Shaping a nanobody against dihydrofolate reductase type 1

How does a protein grip a surface where charged side chains, hydrophobic side chains and exposed backbone lie close together? Polar groups that lose their water need new hydrogen-bond partners, while hydrophobic groups need a matching shape. That is the problem posed by this patch of loops and helices on dihydrofolate reductase type 1 from Escherichia coli. All structures and binding effects described here are computed, not measured.

The target sequence: MKLSLMVAISKNGVIGNGPDIPWSAKGEQLLFKAITYNQWLLVGRKTFESMGALPNRKYAVVTRSSFTSDNENVLIFPSIKDALTNLKKITDHVIVSGGGEIYKSLIDQVDTLHISTIDIEPEGDVYFPEIPSNFRPVFTQDFASNINYSYQIWQKG

The starting binder, a nanobody of 124 residues: QVQLQESGGGLVQAGGSLRLSCTTSGRTSSIDVVSWFRQAPGEEREFVGAINLYGGNTYYADSVKGRFTISRDNAKNTFYLQMNSLKTEDTAVYYCAARLEGWISTREEFYDYWGQGTQVTVSS

Computed backbone of the complex, before any changes:
Amino acid sequence: MKLSLMVAISKNGVIGNGPDIPWSAKGEQLLFKAITYNQWLLVGRKTFESMGALPNRKYAVVTRSSFTSDNENVLIFPSIKDALTNLKKITDHVIVSGGGEIYKSLIDQVDTLHISTIDIEPEGDVYFPEIPSNFRPVFTQDFASNINYSYQIWQKG
Amino acid sequence: QVQLQESGGGLVQAGGSLRLSCTTSGRTSSIDVVSWFRQAPGEEREFVGAINLYGGNTYYADSVKGRFTISRDNAKNTFYLQMNSLKTEDTAVYYCAARLEGWISTREEFYDYWGQGTQVTVSS
Repeated sequence: MKLSLMVAISKNGVIGNGPDIPWSAKGEQLLFKAITYNQWLLVGRKTFESMGALPNRKYAVVTRSSFTSDNENVLIFPSIKDALTNLKKITDHVIVSGGGEIYKSLIDQVDTLHISTIDIEPEGDVYFPEIPSNFRPVFTQDFASNINYSYQIWQKG
Repeated sequence: QVQLQESGGGLVQAGGSLRLSCTTSGRTSSIDVVSWFRQAPGEEREFVGAINLYGGNTYYADSVKGRFTISRDNAKNTFYLQMNSLKTEDTAVYYCAARLEGWISTREEFYDYWGQGTQVTVSS
């Protein structure tokens, strides 16, 4: 089973401030929608609550709480380990989609990174972990918007 | 564009209930999030709660969690804020707001369209 990771990161490494993403870059959500179309997403409960259950995706939500969902496209697991063990039985590809604890736990196990770097330096309290030194960028596309952003694909190699 | 109109405000006794409505019109298919904010006299506007239009996920400020519920009537493009166990501290002008692109946010500057507000007064 291949693991990919998708994240939007500020220039100073921030991915969150309390419950919020501390920016709004117009168009960046369209990249997320395109890359995650018809994919399994692995997310923490708090991120899933903010993101919502987009159509044409399936979600593995990790939580130790009593969170439930009546959505047939949402599976709930008590741990990352349990989620990955069960996902291997039903899909060849999973996209790790946050939050910070999920990224930190899995970044050393992922094969591909989809990174949008947002041209802003906000205050925040959730940071993306350091990208392992065996990753290299293999694709870059810049976007002009109200806040510019640069999308990159990174692979191990 | 998107227009929002709140209704259902009024005077209610502490411990009582009230339901606010937010009717959306215009290009409503582009809305990702509908949120409720409130502003008491002399205070900054504060987040109350929001609903993500993809799957109906909700999020609430700690001060209202367990007492307030947001719901949607898809047939009428109408969103509700059910307020139970009301306290005098809930007295405020309540606003609904729409975000066209993004996730739920507690920050008012990320919402693109706003209603005019409706007054809720909770008497002791």

Numbering runs sequentially along each chain and follows no antibody scheme. The nanobody meets the target through its CDR2 and CDR3 loops. Every substitution is made in the working design, meaning the best binder so far.

Is it true that N57S/W103F would leave binding unaffected? Yes, predicted binding is essentially unchanged. In CDR2, Ser57 still touches the target's Glu49 but lacks the hydrogen bond from Asn57 to the backbone of target Phe48. In CDR3, Phe103 rests against the target's Ile21, Ser50 and Met51 as tryptophan does, but gives up the Thr47 contact and the bond to Gln29. The binder's Asn52 also switches backbone partners. The lost contacts seem dispensable or compensated, and the starting sequence remains the working design.

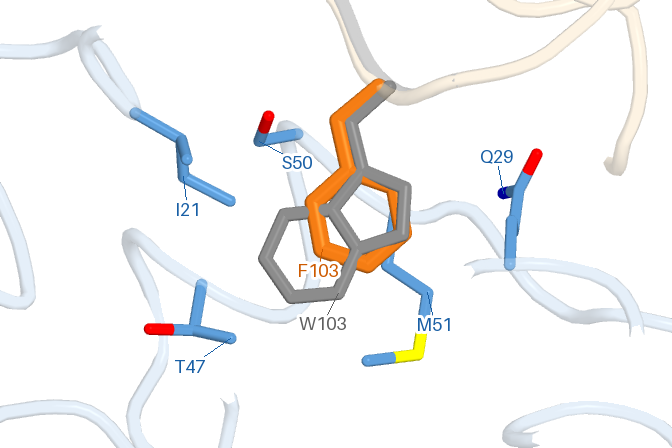
W103F is shown with the old side chain in gray, the new one in orange, and target residues Ile21, Gln29, Thr47, Ser50 and Met51 in blue. Dashes in these pictures mark polar contacts in a single prediction; the text follows the consensus of the predictions, so the two can differ.

Would the N57K variant bind less well than the working design? Yes, it is predicted to bind far less well, and it is set aside. Asn57 bonds to the target's Phe48 backbone and lies against Glu49. Lysine might seem a natural partner for that glutamate, but no reliable bound structure emerges, so there are no new contacts to explain the loss.

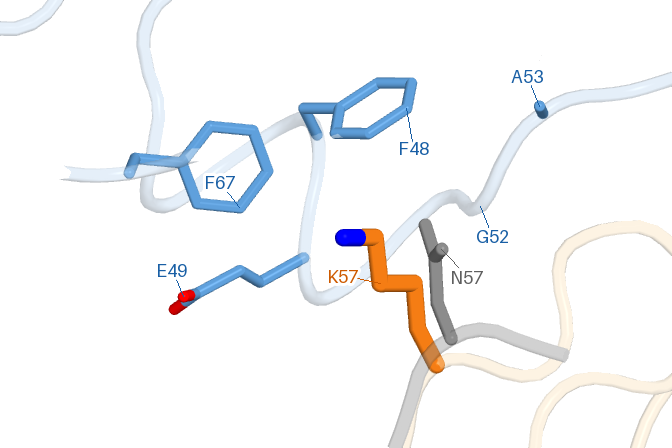
N57K is shown with target residues Phe48, Glu49, Gly52, Ala53 and Phe67.

Does binding get worse or better with N57G/W103R? Better, according to the prediction. Gly57 trades asparagine's bond to target Phe48 for a backbone-to-backbone hydrogen bond with target Glu49, perhaps because having no side chain lets the chains approach closely. Arg103 keeps tryptophan's contacts with the target's Ile21, Ser50 and Met51, though not those with Thr47 and Gln29. This variant alone cannot divide the credit, and both substitutions enter the working design.

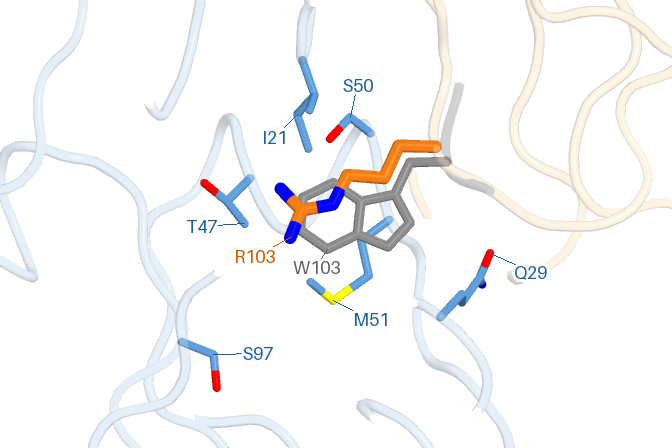
W103R is shown with target residues Ile21, Gln29, Thr47, Ser50, Met51 and Ser97.

Does the N52W/Y54M variant hold the target more tightly? Seemingly not; its modelled grip loosens greatly. In CDR2, Asn52 bonds to the backbone of the target's Ser50 and Met51, whereas Trp52 only presses against Met51 and Leu54. Met54 touches the target's Lys33 and Leu54 but lacks tyrosine's backbone bond to Ala53. The nanobody shifts, forming new backbone bonds while losing those from its Gly57 to target Glu49 and its Ile104 to target Ser50. Added bulk may force this rearrangement. Neither substitution is kept.

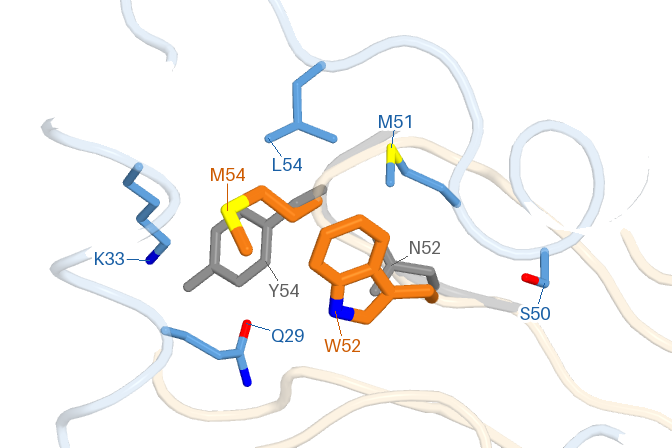
N52W/Y54M is shown near target residues Lys33, Ser50, Met51 and Leu54, with the old binder laid onto the new pose.

Is the G102L variant a stronger binder? Yes, it is predicted to be stronger. Gly102, in CDR3, has no lasting contact with the target. Leu102 settles against the target's Gln29, Phe32, Lys33 and Leu54, and its backbone bonds to Gln29. The likely gain comes from covering a largely hydrophobic patch, although the binder's Asp112 also picks up a salt bridge to target Lys26. Leu102 joins the working design.

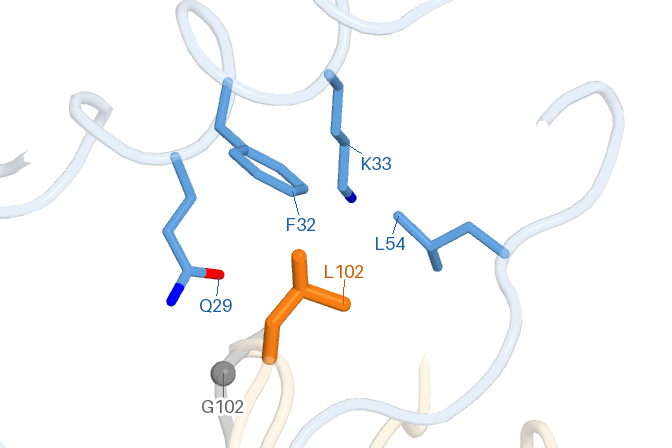
G102L is shown with target residues Gln29, Phe32, Lys33 and Leu54.

Is it true that Y54N would leave binding unaffected? No, predicted binding rises slightly. Tyr54 lies along the target from Gly52 to Pro55, while Asn54 keeps only the Gly52 contact and the backbone bond with Ala53. The ring appears unnecessary, though the contacts do not explain why removing it helps. Asn54 is carried forward.

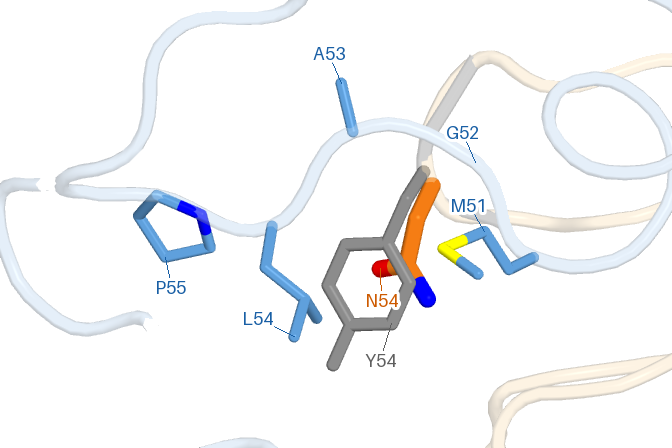
Y54N is shown with target residues Met51 through Pro55.

Would the R107F variant bind less well than the working design? No, it is expected to bind about as well. Arg107, in CDR3, leans on the target's Asp20 without forming a salt bridge. Phe107 keeps that contact and also reaches target Pro22. A positive charge seems inessential here, and with no clear gain, Arg107 stays.

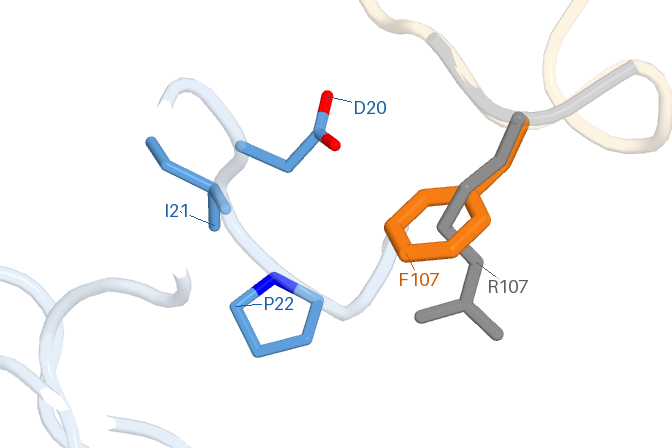
R107F is shown with target residues Asp20, Ile21 and Pro22.

Does binding get worse or better with N54F? Most likely neither, by the prediction. Phe54 retains asparagine's backbone bond to target Ala53 and restores contact with the target's Leu54 and Pro55. That extra contact brings no evident benefit, which suggests that the backbone matters more than the side chain at this position. The working design keeps Asn54.

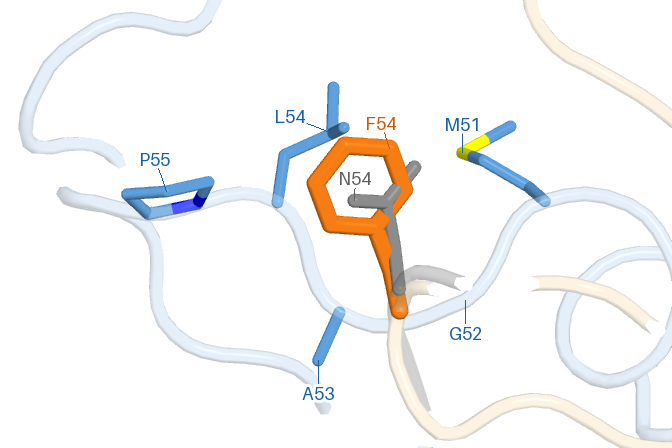
N54F is shown with target residues Met51 through Pro55.

Does the R103W variant hold the target more tightly? Seemingly not; its modelled grip stays similar. Both side chains lie against the target's Ile21, Ser50 and Met51. Tryptophan also touches target Gln29, while the binder's Leu102 loses its bond to that residue. Since this reversal costs little, the earlier gain from N57G/W103R probably owes more to Gly57. Arg103 remains.

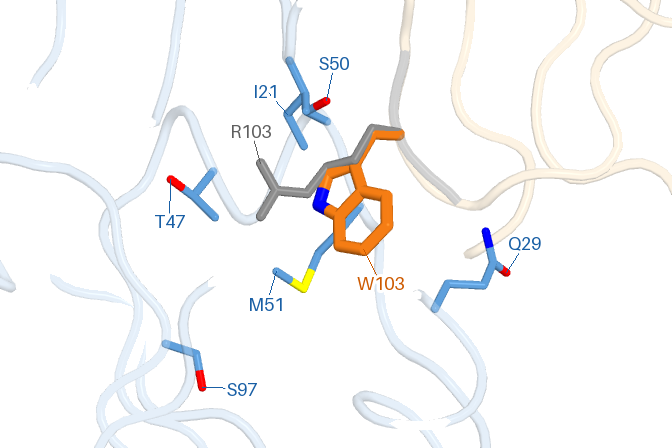
R103W is shown with target residues Ile21, Gln29, Thr47, Ser50, Met51 and Ser97.

Is the L102Q/R107L variant a stronger binder? No, it is predicted to be weaker. Gln102 bonds to the target's Met51 backbone and still touches Leu54, but loses leucine's contacts with Phe32 and Lys33 and its bond to Gln29. Leu107 meets target Asp20 much as arginine does. Putting a polar group beside a hydrophobic patch at position 102 is the likelier cause, though it is not tested alone. Both substitutions are dropped.

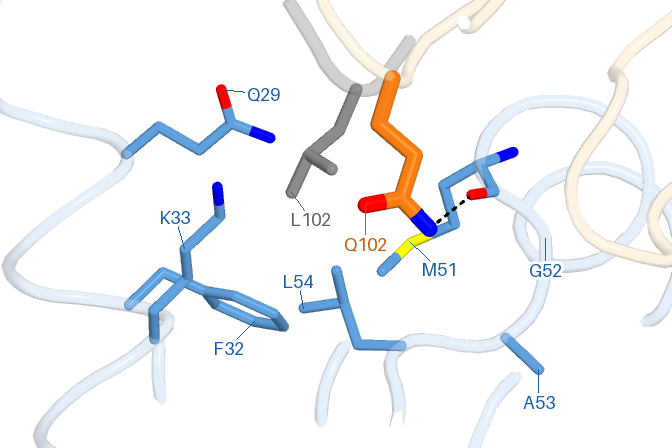
L102Q is shown with target residues including Gln29, Phe32, Lys33, Met51 and Leu54.

Is it true that G57K would leave binding unaffected? No, predicted binding drops sharply. Lys57 touches the target's Glu49 and Phe67, but glycine's backbone bond with Glu49 disappears, as does the one between binder Ile104 and target Ser50. Lysine fares badly here whether it replaces asparagine or glycine, suggesting that its length holds the backbones apart despite the nearby opposite charge. Gly57 stays.

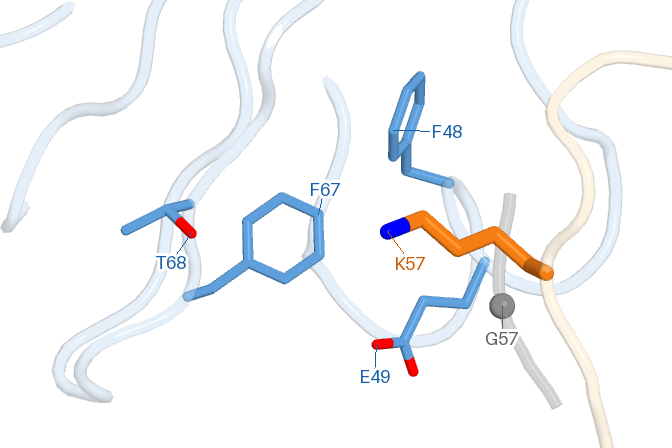
G57K is shown with target residues Phe48, Glu49, Phe67 and Thr68.

Would the N52W/L102W variant bind less well than the working design? Yes, far less well in the prediction. Trp52 keeps a bond to the target's Met51 backbone but loses asparagine's bond to Ser50. Trp102 covers the same patch as leucine, adding a bond to target Met51 and losing the one to Gln29. The binder's Asn54 and Gly57 also lose their backbone bonds. Crowding in CDR2 is plausible, but either tryptophan could contribute, and neither is kept.

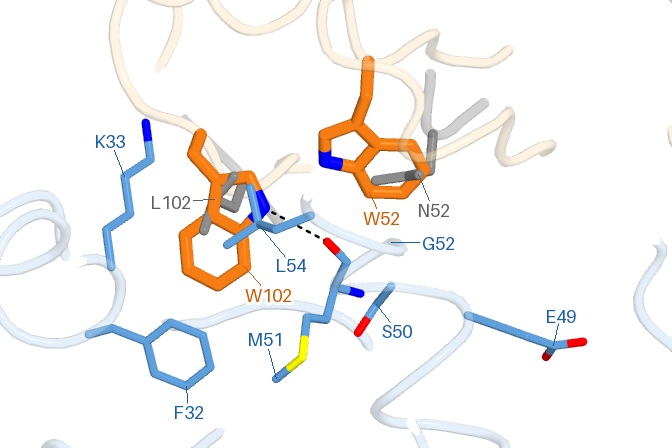
N52W/L102W is shown with target residues Phe32, Lys33, Glu49 through Gly52, and Leu54.

Does binding get worse or better with N52T/G57H? Worse, according to the prediction. Thr52 touches target Met51 without making asparagine's hydrogen bonds. His57 spreads over the target's Phe48, Glu49, Gly52 and Phe67 but lacks glycine's backbone bond, and binder Asn54 loses its bond to target Ala53. The added surface contact apparently cannot replace this network. The working design is unchanged.

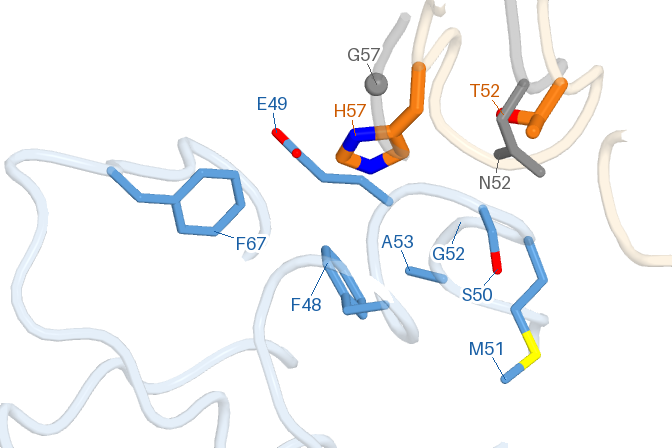
N52T/G57H is shown with target residues Phe48 through Ala53 and Phe67.

Does the F110Y variant hold the target more tightly? Seemingly not; its modelled grip loosens. Phe110, in CDR3, rests on the target's Pro22, Trp23 and Ser24. Tyr110 keeps these contacts and adds bonds to the Pro22 and Trp23 backbone, while binder Arg103 parts from target Ser50 and binder Arg107 from target Asp20. The contacts give no clear explanation, though stripping water from the hydroxyl may cost more than its bonds repay. Phe110 stays.

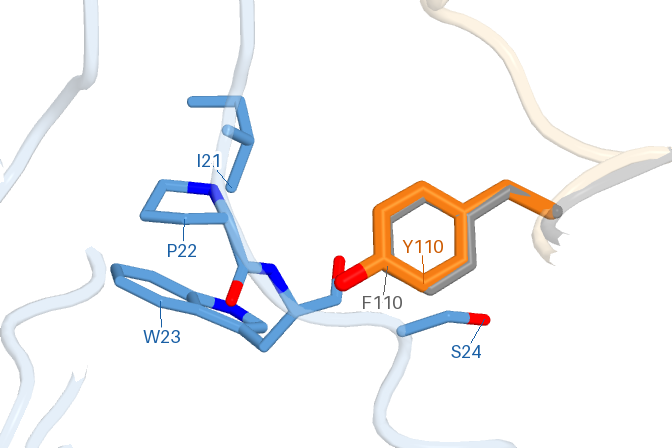
F110Y is shown with target residues Ile21 through Ser24.

Is the I104L variant a stronger binder? No, it is predicted to bind about as well. Like Ile104, Leu104 touches the target's Ser50 and bonds to it through the CDR3 backbone. Those bonds seem indifferent to this change in side-chain branching, and Ile104 is retained.

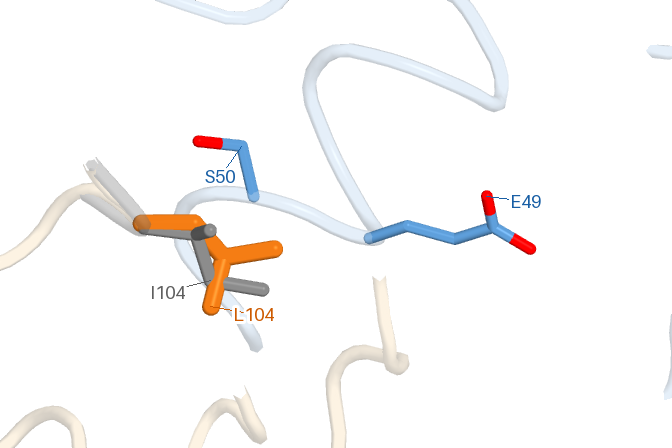
I104L is shown with target residues Glu49 and Ser50.

Is it true that R103S would leave binding unaffected? Yes, predicted binding is essentially the same. Ser103 only grazes the target's Ile21, Ser50 and Met51, where arginine makes firm contact, and binder Leu102 now reaches target Met51. Position 103 therefore seems to contribute less than its contacts suggest. The working design keeps Arg103.

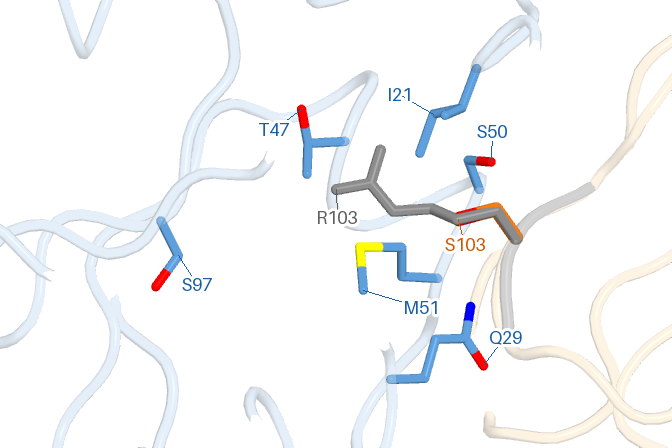
R103S is shown with target residues Ile21, Gln29, Thr47, Ser50, Met51 and Ser97.

Is N52W/T106K any cause for concern about binding? Yes, binding is predicted to worsen greatly. The variant replaces both Asn52, which bonds to the target's Ser50 and Met51 backbone, and Thr106, which bonds to target Asp20 from CDR3 through side chain and backbone. The complex cannot be modelled reliably, so the effect of Lys106 itself is unknown. Neither substitution is adopted.

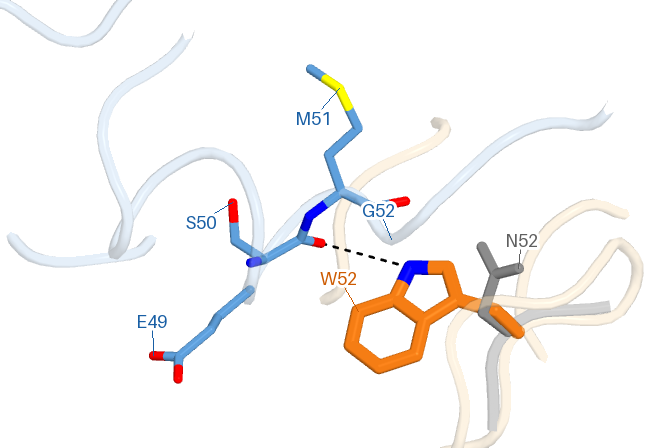
N52W is shown with target residues Glu49 through Gly52, with the old binder laid onto the new pose.

Does binding get worse or better with N52W alone? Far worse, by the prediction, so Asn52 stays. No trustworthy structure shows what replaces asparagine's bonds to the target's Ser50 and Met51, but tryptophan is plausibly too large for the space. This substitution could by itself account for the losses in the paired variants containing it, which leaves Y54M, L102W and T106K unjudged.

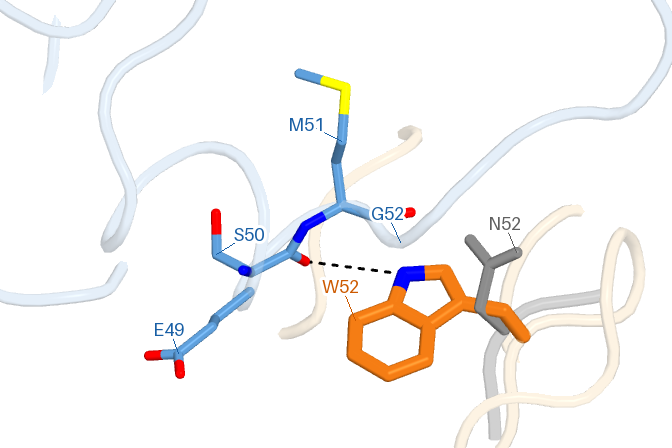
N52W is shown beside target residues Glu49, Ser50, Met51 and Gly52, with the old binder laid onto the new pose.

The best design overall carries Y54N/N57G/G102L/W103R. It is predicted to bind far better than the starting nanobody, and its interface is modelled with confidence.

Its sequence: QVQLQESGGGLVQAGGSLRLSCTTSGRTSSIDVVSWFRQAPGEEREFVGAINLNGGGTYYADSVKGRFTISRDNAKNTFYLQMNSLKTEDTAVYYCAARLELRISTREEFYDYWGQGTQVTVSS

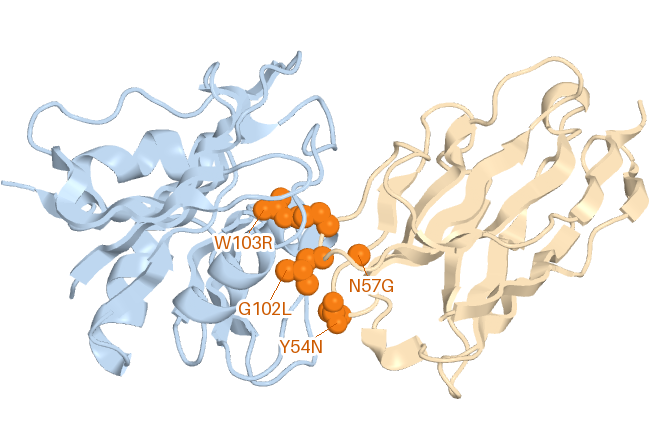
The whole final complex is shown with the target in pale blue, the binder in pale orange, and the side chains that differ from the start as orange spheres.

The predictions favor a binder whose CDR2 lies close against the target's backbone from Glu49 to Ala53. That calls for asparagine at binder position 52 to supply hydrogen bonds, and glycine at 57, apparently to let the backbones meet. Position 54 seems to act mainly through its backbone, with asparagine slightly ahead of tyrosine and level with phenylalanine.

In CDR3, they favor hydrophobic Leu102 against the target's Phe32, Lys33 and Leu54, and the plain ring of Phe110 on the target's Pro22 to Ser24. Either isoleucine or leucine at binder position 104 preserves the backbone bonds to target Ser50. Thr106 bonds to target Asp20, although its importance is not isolated, while binder positions 103 and 107 tolerate quite different side chains.

The substitutions to avoid, on these predictions, are tryptophan at 52, lysine at 57 and tyrosine at 110, along with the pairs N52T/G57H and L102Q/R107L. Extra contact is worth seeking at the target's hydrophobic patch, provided the close backbone pairing beside it survives.